# Designing a nanobody against a Henriciella glutathione S-transferase domain-containing protein

Target sequence: MSDTRSKTMTKTDNTPIRAVLKLDCPFSLKFRIFVTEAGIADQFVFDVFEEGTRAYDEAKATLEKCAPEATFPAVETSPGTYMADSDTLIDHYAKAFSVDRKALPLLAYYEAGVFKAMTQMFQENREMKQKLEAA

Starting nanobody (the binder), numbered sequentially along its chain: QVQLQESGGGLVQAGGSLRLSCAASGTLFSDSENGWYRQAPGKEREFVATIIDEDTINYADSVKGRFTISRDNAKNTVYLQMNSLKPEDTAVYYCAVTPGSDDDDEYWGQGTQVTVSS

Predicted structure:
Amino acid sequence: MSDTRSKTMTKTDNTPIRAVLKLDCPFSLKFRIFVTEAGIADQFVFDVFEEGTRAYDEAKATLEKCAPEATFPAVETSPGTYMADSDTLIDHYAKAFSVDRKALPLLAYYEAGVFKAMTQMFQENREMKQKLEAA
Amino acid sequence: QVQLQESGGGLVQAGGSLRLSCAASGTLFSDSENGWYRQAPGKEREFVATIIDEDTINYADSVKGRFTISRDNAKNTVYLQMNSLKPEDTAVYYCAVTPGSDDDDEYWGQGTQVTVSS
């Protein structure tokens, strides 16, 4: 399979960009959908971690040291230095690769659908947890 | 490390309005749940409002229709617009941020006093 995508952002070296993702995380999936639909996924290496494994615990500990807001997804922007937050990452790489984020129909569908449903469930779970702690 | 500072509290007459602000010293992430909580003297801390994005907002029943939470990511700031204030809204108001998905890491501000007099 040949890569026919236009190479509009190739002034840097060809070292893949390392993205650190959590397997069942809607924010990690949002980032992965973006890079894939934008046609830039081949610029990345994806390290995907599953909660409950030793590899996940080690990855999270690394993010806690190297990115004070230790969240997934994250990208290693230089050795030992990470950028986090799915929208921060999407906006950064959209600018870097001249991608119009608003022109990505699959990302928009995910954001309006399953992503929104899952984040609403997170809010509801936190509200219930707060009520239980207050009781 | 995220540090949060609330402002905008004070003394106000019943029926009045206040706008609380919560400034973050780090990046205020769209992947984070941001919230306002309050604690009256001698009472347990209670939930007021949370926001993940403009379409994913939750309010305590006691404040629905009177309070509005919002977020300005460019200014790293979360707001709570409080209208039609009642004496029962008197409390210390705390800003909170829970970064990432279901992580238990929470960051809290030091609180700002809101006092509503009749």

All structures and binding outcomes here are computed predictions, not measurements.

## D31->G, T98->P, S101->R and Y107->R

What happens when D31->G in CDR1 accompanies T98->P, S101->R and Y107->R in CDR3?

Result: Predicted affinity decreases, and the variant has no reliable pose. In the starting design, binder D31 rests against target F27 and hydrogen bonds to D85 and S86, while binder S101 contacts target F122 and R126. Glycine removes D31's side chain and arginine adds bulk at 101, but no single replacement can be blamed.

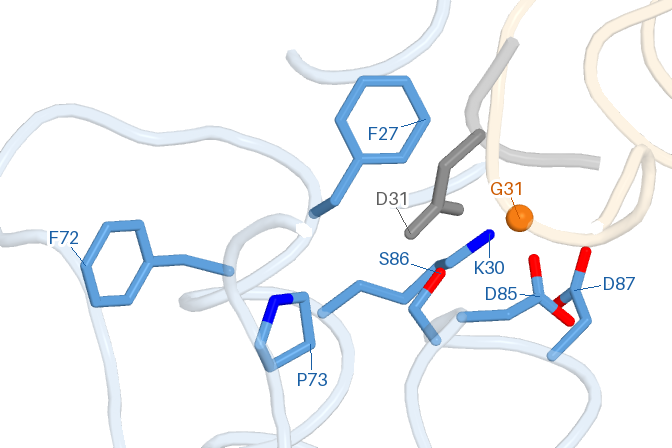
D31->G near target F27, D85 and S86, with the old side chain gray, the new orange and target residues blue. Each close-up shows one of several predicted models, with close polar atoms joined by dashes; the discussion ignores those that don't recur across predictions.

## I51->Y and I52->T

How does CDR2 respond to I51->Y with I52->T?

Result: Predicted affinity decreases, leaving the pose uncertain. Binder I52 lies against target T119, whereas I51 has no consistent target contact. The smaller, polar threonine may weaken that packing, or tyrosine may disturb the nanobody itself.

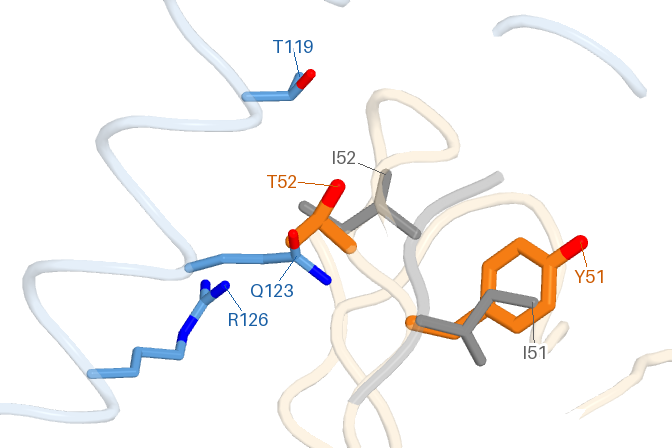
I52->T and I51->Y, overlaid on the earlier pose, with target T119, Q123 and R126.

## D31->P

What does D31->P alone do in CDR1?

Result: With this replacement, predicted affinity decreases and no dependable pose emerges. Binder D31 hydrogen bonds to target D85 through its backbone and also bonds to S86. Proline lacks both a backbone NH and a polar side chain, so it probably cannot maintain this network.

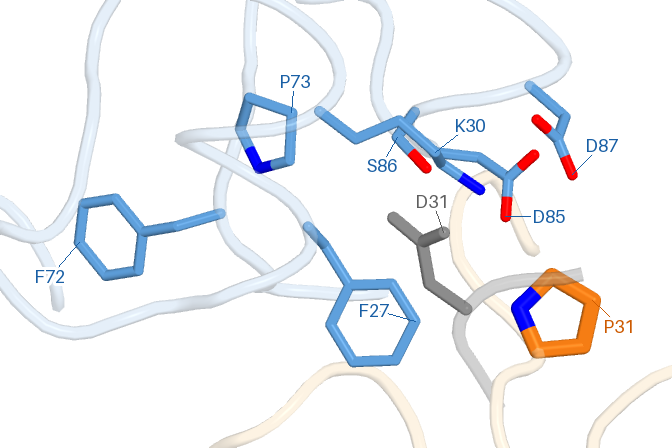
D31->P, overlaid on the earlier pose, with target F27, D85 and S86.

## D31->W

And a large aromatic residue, D31->W?

Result: Predicted affinity decreases, and the binder's placement is unresolved. Tryptophan could in principle pack against target F27, but it cannot accept hydrogen bonds as aspartate does, and may crowd target S86.

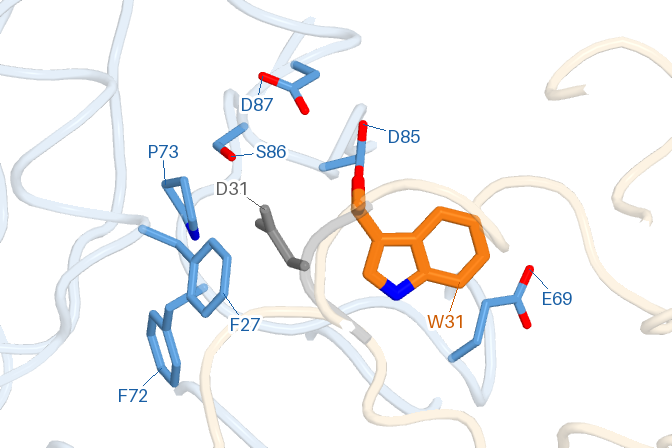
D31->W with target F27, F72, D85 and S86.

## D31->V

How does the compact, nonpolar D31->V fare?

Result: Here too predicted affinity decreases, without a trustworthy pose. Valine is close to aspartate in size and removes a negative charge beside target D85. The feature it shares with proline and tryptophan is the missing carboxylate, suggesting that hydrogen bonding to target S86 outweighs the repulsion.

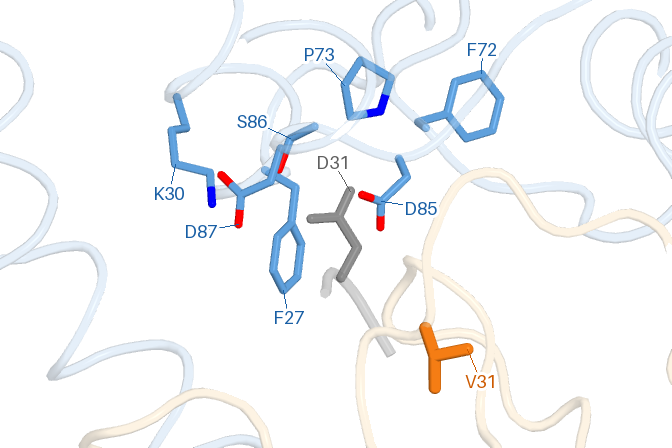
D31->V, overlaid on the earlier pose, with target F27, D85 and S86.

## F29->Y and D31->A

What follows from pairing F29->Y with D31->A in CDR1?

Result: The pair decreases predicted affinity and yields no convincing pose. Binder F29 only grazes target E69, while alanine at 31 has no side-chain group to bond with target S86. This fits the other replacements at 31, although F29->Y may contribute.

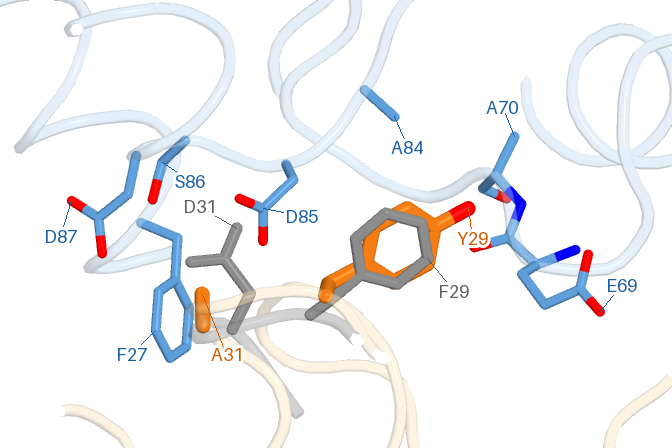
D31->A and F29->Y with target F27, E69, D85 and S86.

## E33->K, I52->A, N58->R and T98->R

What if E33->K, I52->A, N58->R and T98->R change all three CDRs together?

Result: Predicted affinity decreases, and the complex cannot be modelled with confidence. Binder E33 forms a salt bridge with target R126, which binder T98 also brushes. Positive charges at both positions plausibly repel that arginine, and alanine at 52 offers less surface to target T119. The effects cannot be separated.

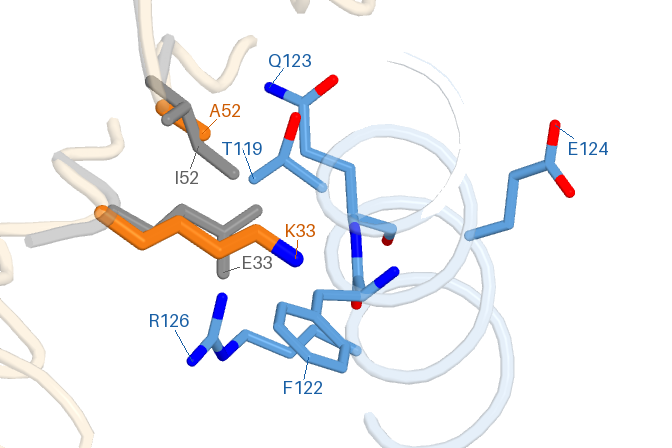
E33->K and I52->A, overlaid on the earlier pose, with target T119, Q123 and R126.

## T27->I and G100->D

Where do T27->I in CDR1 and G100->D in CDR3 lead?

Result: Predicted affinity decreases, with the pose again in doubt. Binder T27 and G100 make only glancing contact with target E69 and T71, respectively, so lost contacts explain little. Aspartate may be too large or too charged for position 100.

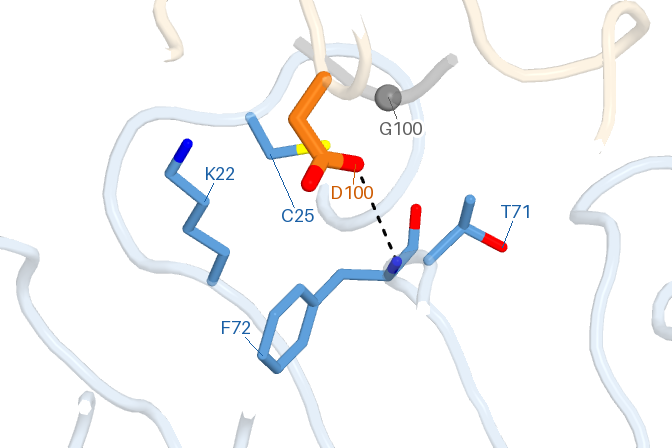
G100->D with target K22, C25, T71 and F72.

## Y107->S

What comes of Y107->S at the end of CDR3?

Result: Predicted affinity increases, and this variant becomes the running best. Neither residue contacts the target consistently. Elsewhere, binder S101 gains a hydrogen bond to target K22 and the G100 backbone gains one to target R126, though binder D31 approaches negatively charged target D87. Any benefit appears indirect, perhaps through the way CDR3 settles.

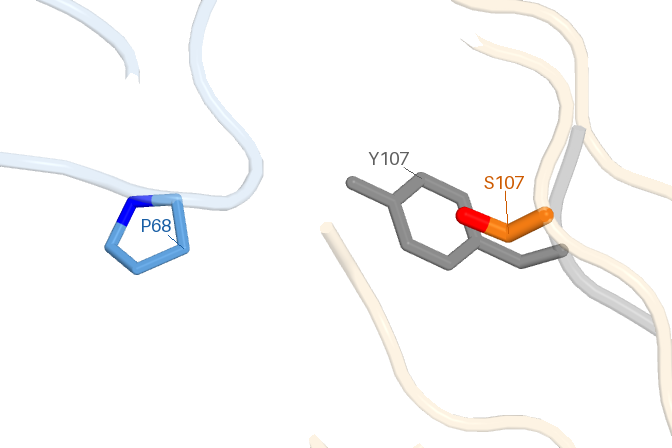
Y107->S with target P68.

## T50->P and N58->L

With S107 in place, how do T50->P and N58->L in CDR2 perform?

Result: Predicted affinity decreases sharply, and no credible pose remains. In the running best, binder T50 hydrogen bonds to target Q123 and binder N58 to target E127, both in a helix. Neither new side chain can make such bonds, and proline may also distort the nanobody's strand.

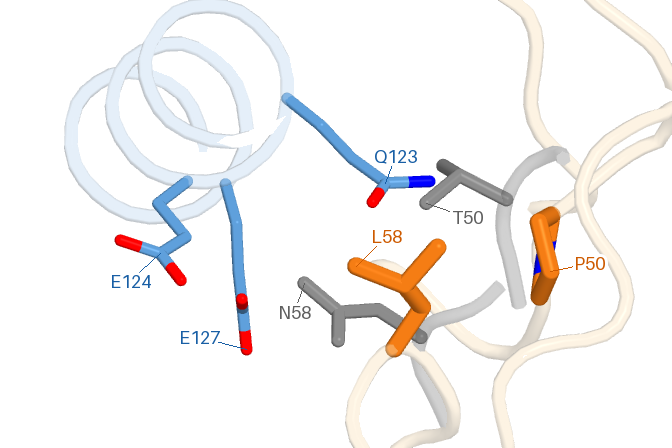
N58->L and T50->P, overlaid on the earlier pose, with target Q123, E124 and E127.

## S101->F and D105->R

What is the effect of S101->F and D105->R in CDR3?

Result: Together they increase predicted affinity, and both carry forward. Position 101 already sits against target F27 and F122. Phenylalanine gives up serine's hydrogen bond to target K22 but brings a ring suited to those aromatic neighbours, and also reaches T119.

Binder D105 forms a salt bridge with target K60 but lies near the like charge of E64. Arginine instead pairs with E64 and hydrogen bonds to the target backbone at P68 and A70. Either replacement could account for the gain.

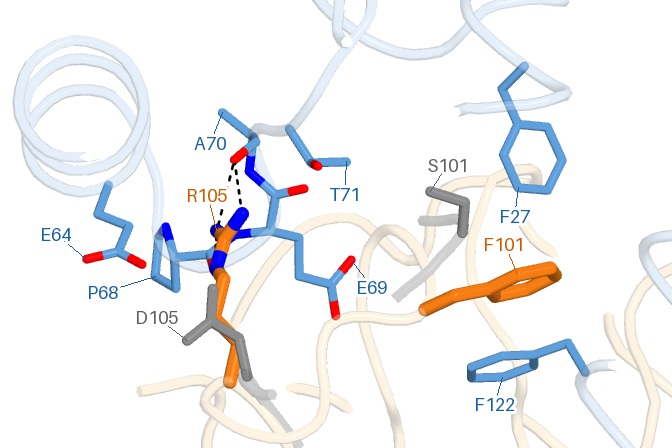
S101->F and D105->R with target F27, E64, P68, A70 and F122.

## I51->K, F101->L, D102->W and D104->Y

How does I51->K in CDR2 combine with F101->L, D102->W and D104->Y in CDR3?

Result: Predicted affinity decreases relative to the running best. Binder D102 and D104 both lose salt bridges to target K60. In exchange, W102 packs against target M118 and F122, and Y104 against K60 and T71. Binder L101 keeps target F27 and F122 but loses T119, while position 51 still only skims Q123. The new packing apparently fails to repay these losses.

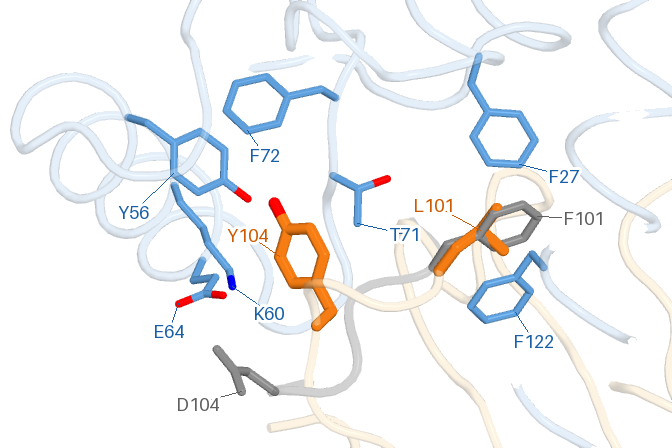
F101->L and D104->Y with target F27, K60, T71 and F122.

## D53->M, T98->V, G100->A and D102->Q

What about D53->M in CDR2, with T98->V, G100->A and D102->Q in CDR3?

Result: Predicted affinity increases, and all four enter the running best. Where binder D53 hardly reaches target F115, methionine packs against F115 and F27. Binder A100 meets target F27 and F122, and V98 trades threonine's hydrogen bond to target R126 for contact with F122, while still lying against R126.

Binder Q102 gives up the salt bridge to target K60, but escapes E64's charge, rests on T71 and hydrogen bonds to the F72 backbone. Better coverage of the target's aromatic residues is a likely reason, though no replacement is tested alone.

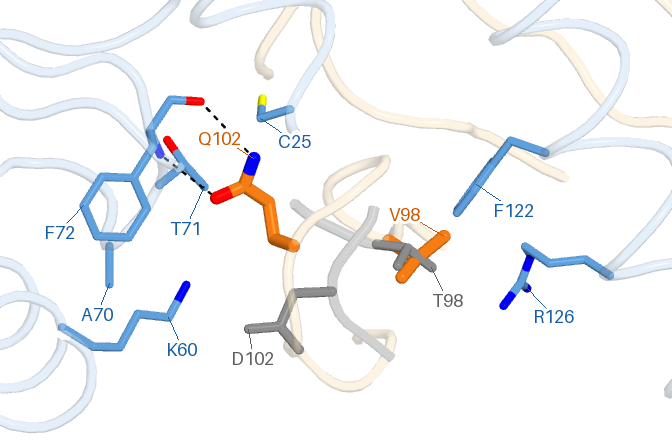
D102->Q and T98->V with target K60, T71, F72, F122 and R126.

## T56->V, N58->K, F101->Y and Q102->D

What changes with T56->V and N58->K in CDR2, plus F101->Y and Q102->D in CDR3?

Result: Predicted affinity is essentially unchanged, so the running best stays. Binder V56 loses threonine's hydrogen bond to target K116, while K58 turns a hydrogen bond with target E127 into a salt bridge. Binder Y101 bonds to the target M118 backbone but loses F27 and T119. Binder D102 regains target K60, at the cost of nearing E64 and releasing F72. Gains and losses may cancel.

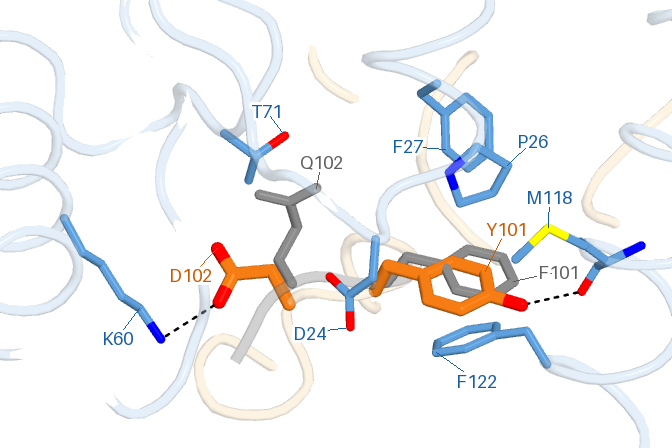
F101->Y and Q102->D with target F27, K60, T71, M118 and F122.

## S107->Y

What does S107->Y, restoring the starting residue, do to the present CDR3?

Result: Predicted affinity increases, and the tyrosine is kept. It lightly touches target E69, which serine does not consistently reach. Binder Q1 and V2 also gain contact with E69, although binder F29 loses it and V98 leaves target F122. Since the opposite replacement also raises predicted affinity in the starting design, the preference at 107 seems to depend on the rest of the binder.

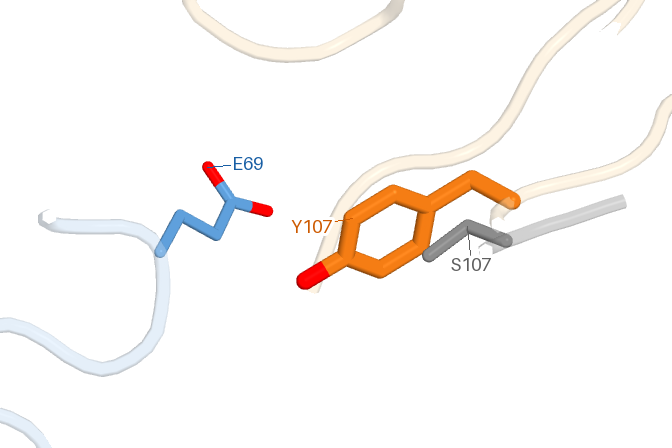
S107->Y with target E69.

## The final design

This last variant is the best overall, with a confidently modelled interface and far higher predicted affinity than the start. It carries D53->M, T98->V, G100->A, S101->F, D102->Q and D105->R.

Final sequence: QVQLQESGGGLVQAGGSLRLSCAASGTLFSDSENGWYRQAPGKEREFVATIIMEDTINYADSVKGRFTISRDNAKNTVYLQMNSLKPEDTAVYYCAVVPAFQDDREYWGQGTQVTVSS

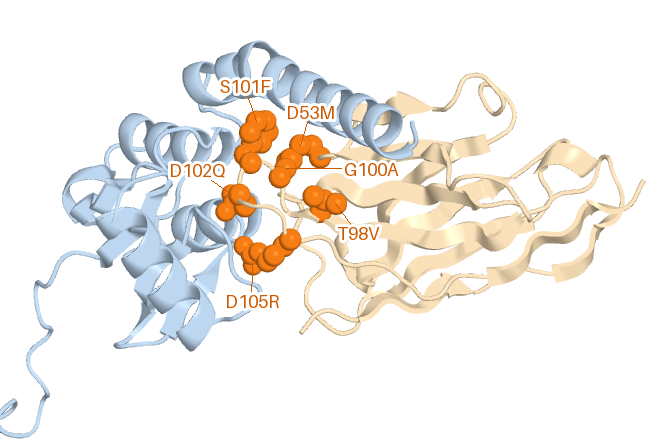
The final complex, with the target pale blue, the binder pale orange and side chains that differ from the start as orange spheres.

## What this target wants from a binder

The predictions favor a nonpolar centre with polar anchors around it. Binder F101, A100 and M53 cover the target patch formed by F27, F115, M118 and F122, with I52 against T119 and V98 against R126. An aromatic ring at 101 and a small side chain at 100 appear to suit this surface.

The best-supported anchor is binder D31, at target D85 and S86. The favored design also keeps acidic E33 opposite target R126, and hydrogen-bonding T50 and N58 opposite Q123 and E127. In CDR3, Q102 and R105 bond to the backbone of the target's P68 to F72 loop, while D103 pairs with target K60. Position 107 needs judging in context.

The predictions argue most clearly against replacing D31 with a nonpolar residue, despite the acidic target residues beside it. On the evidence of combined replacements, they also disfavor nonpolar residues at 50 and 58 together, positive charges facing target R126, and trading salt bridges to target K60 for bulky aromatics.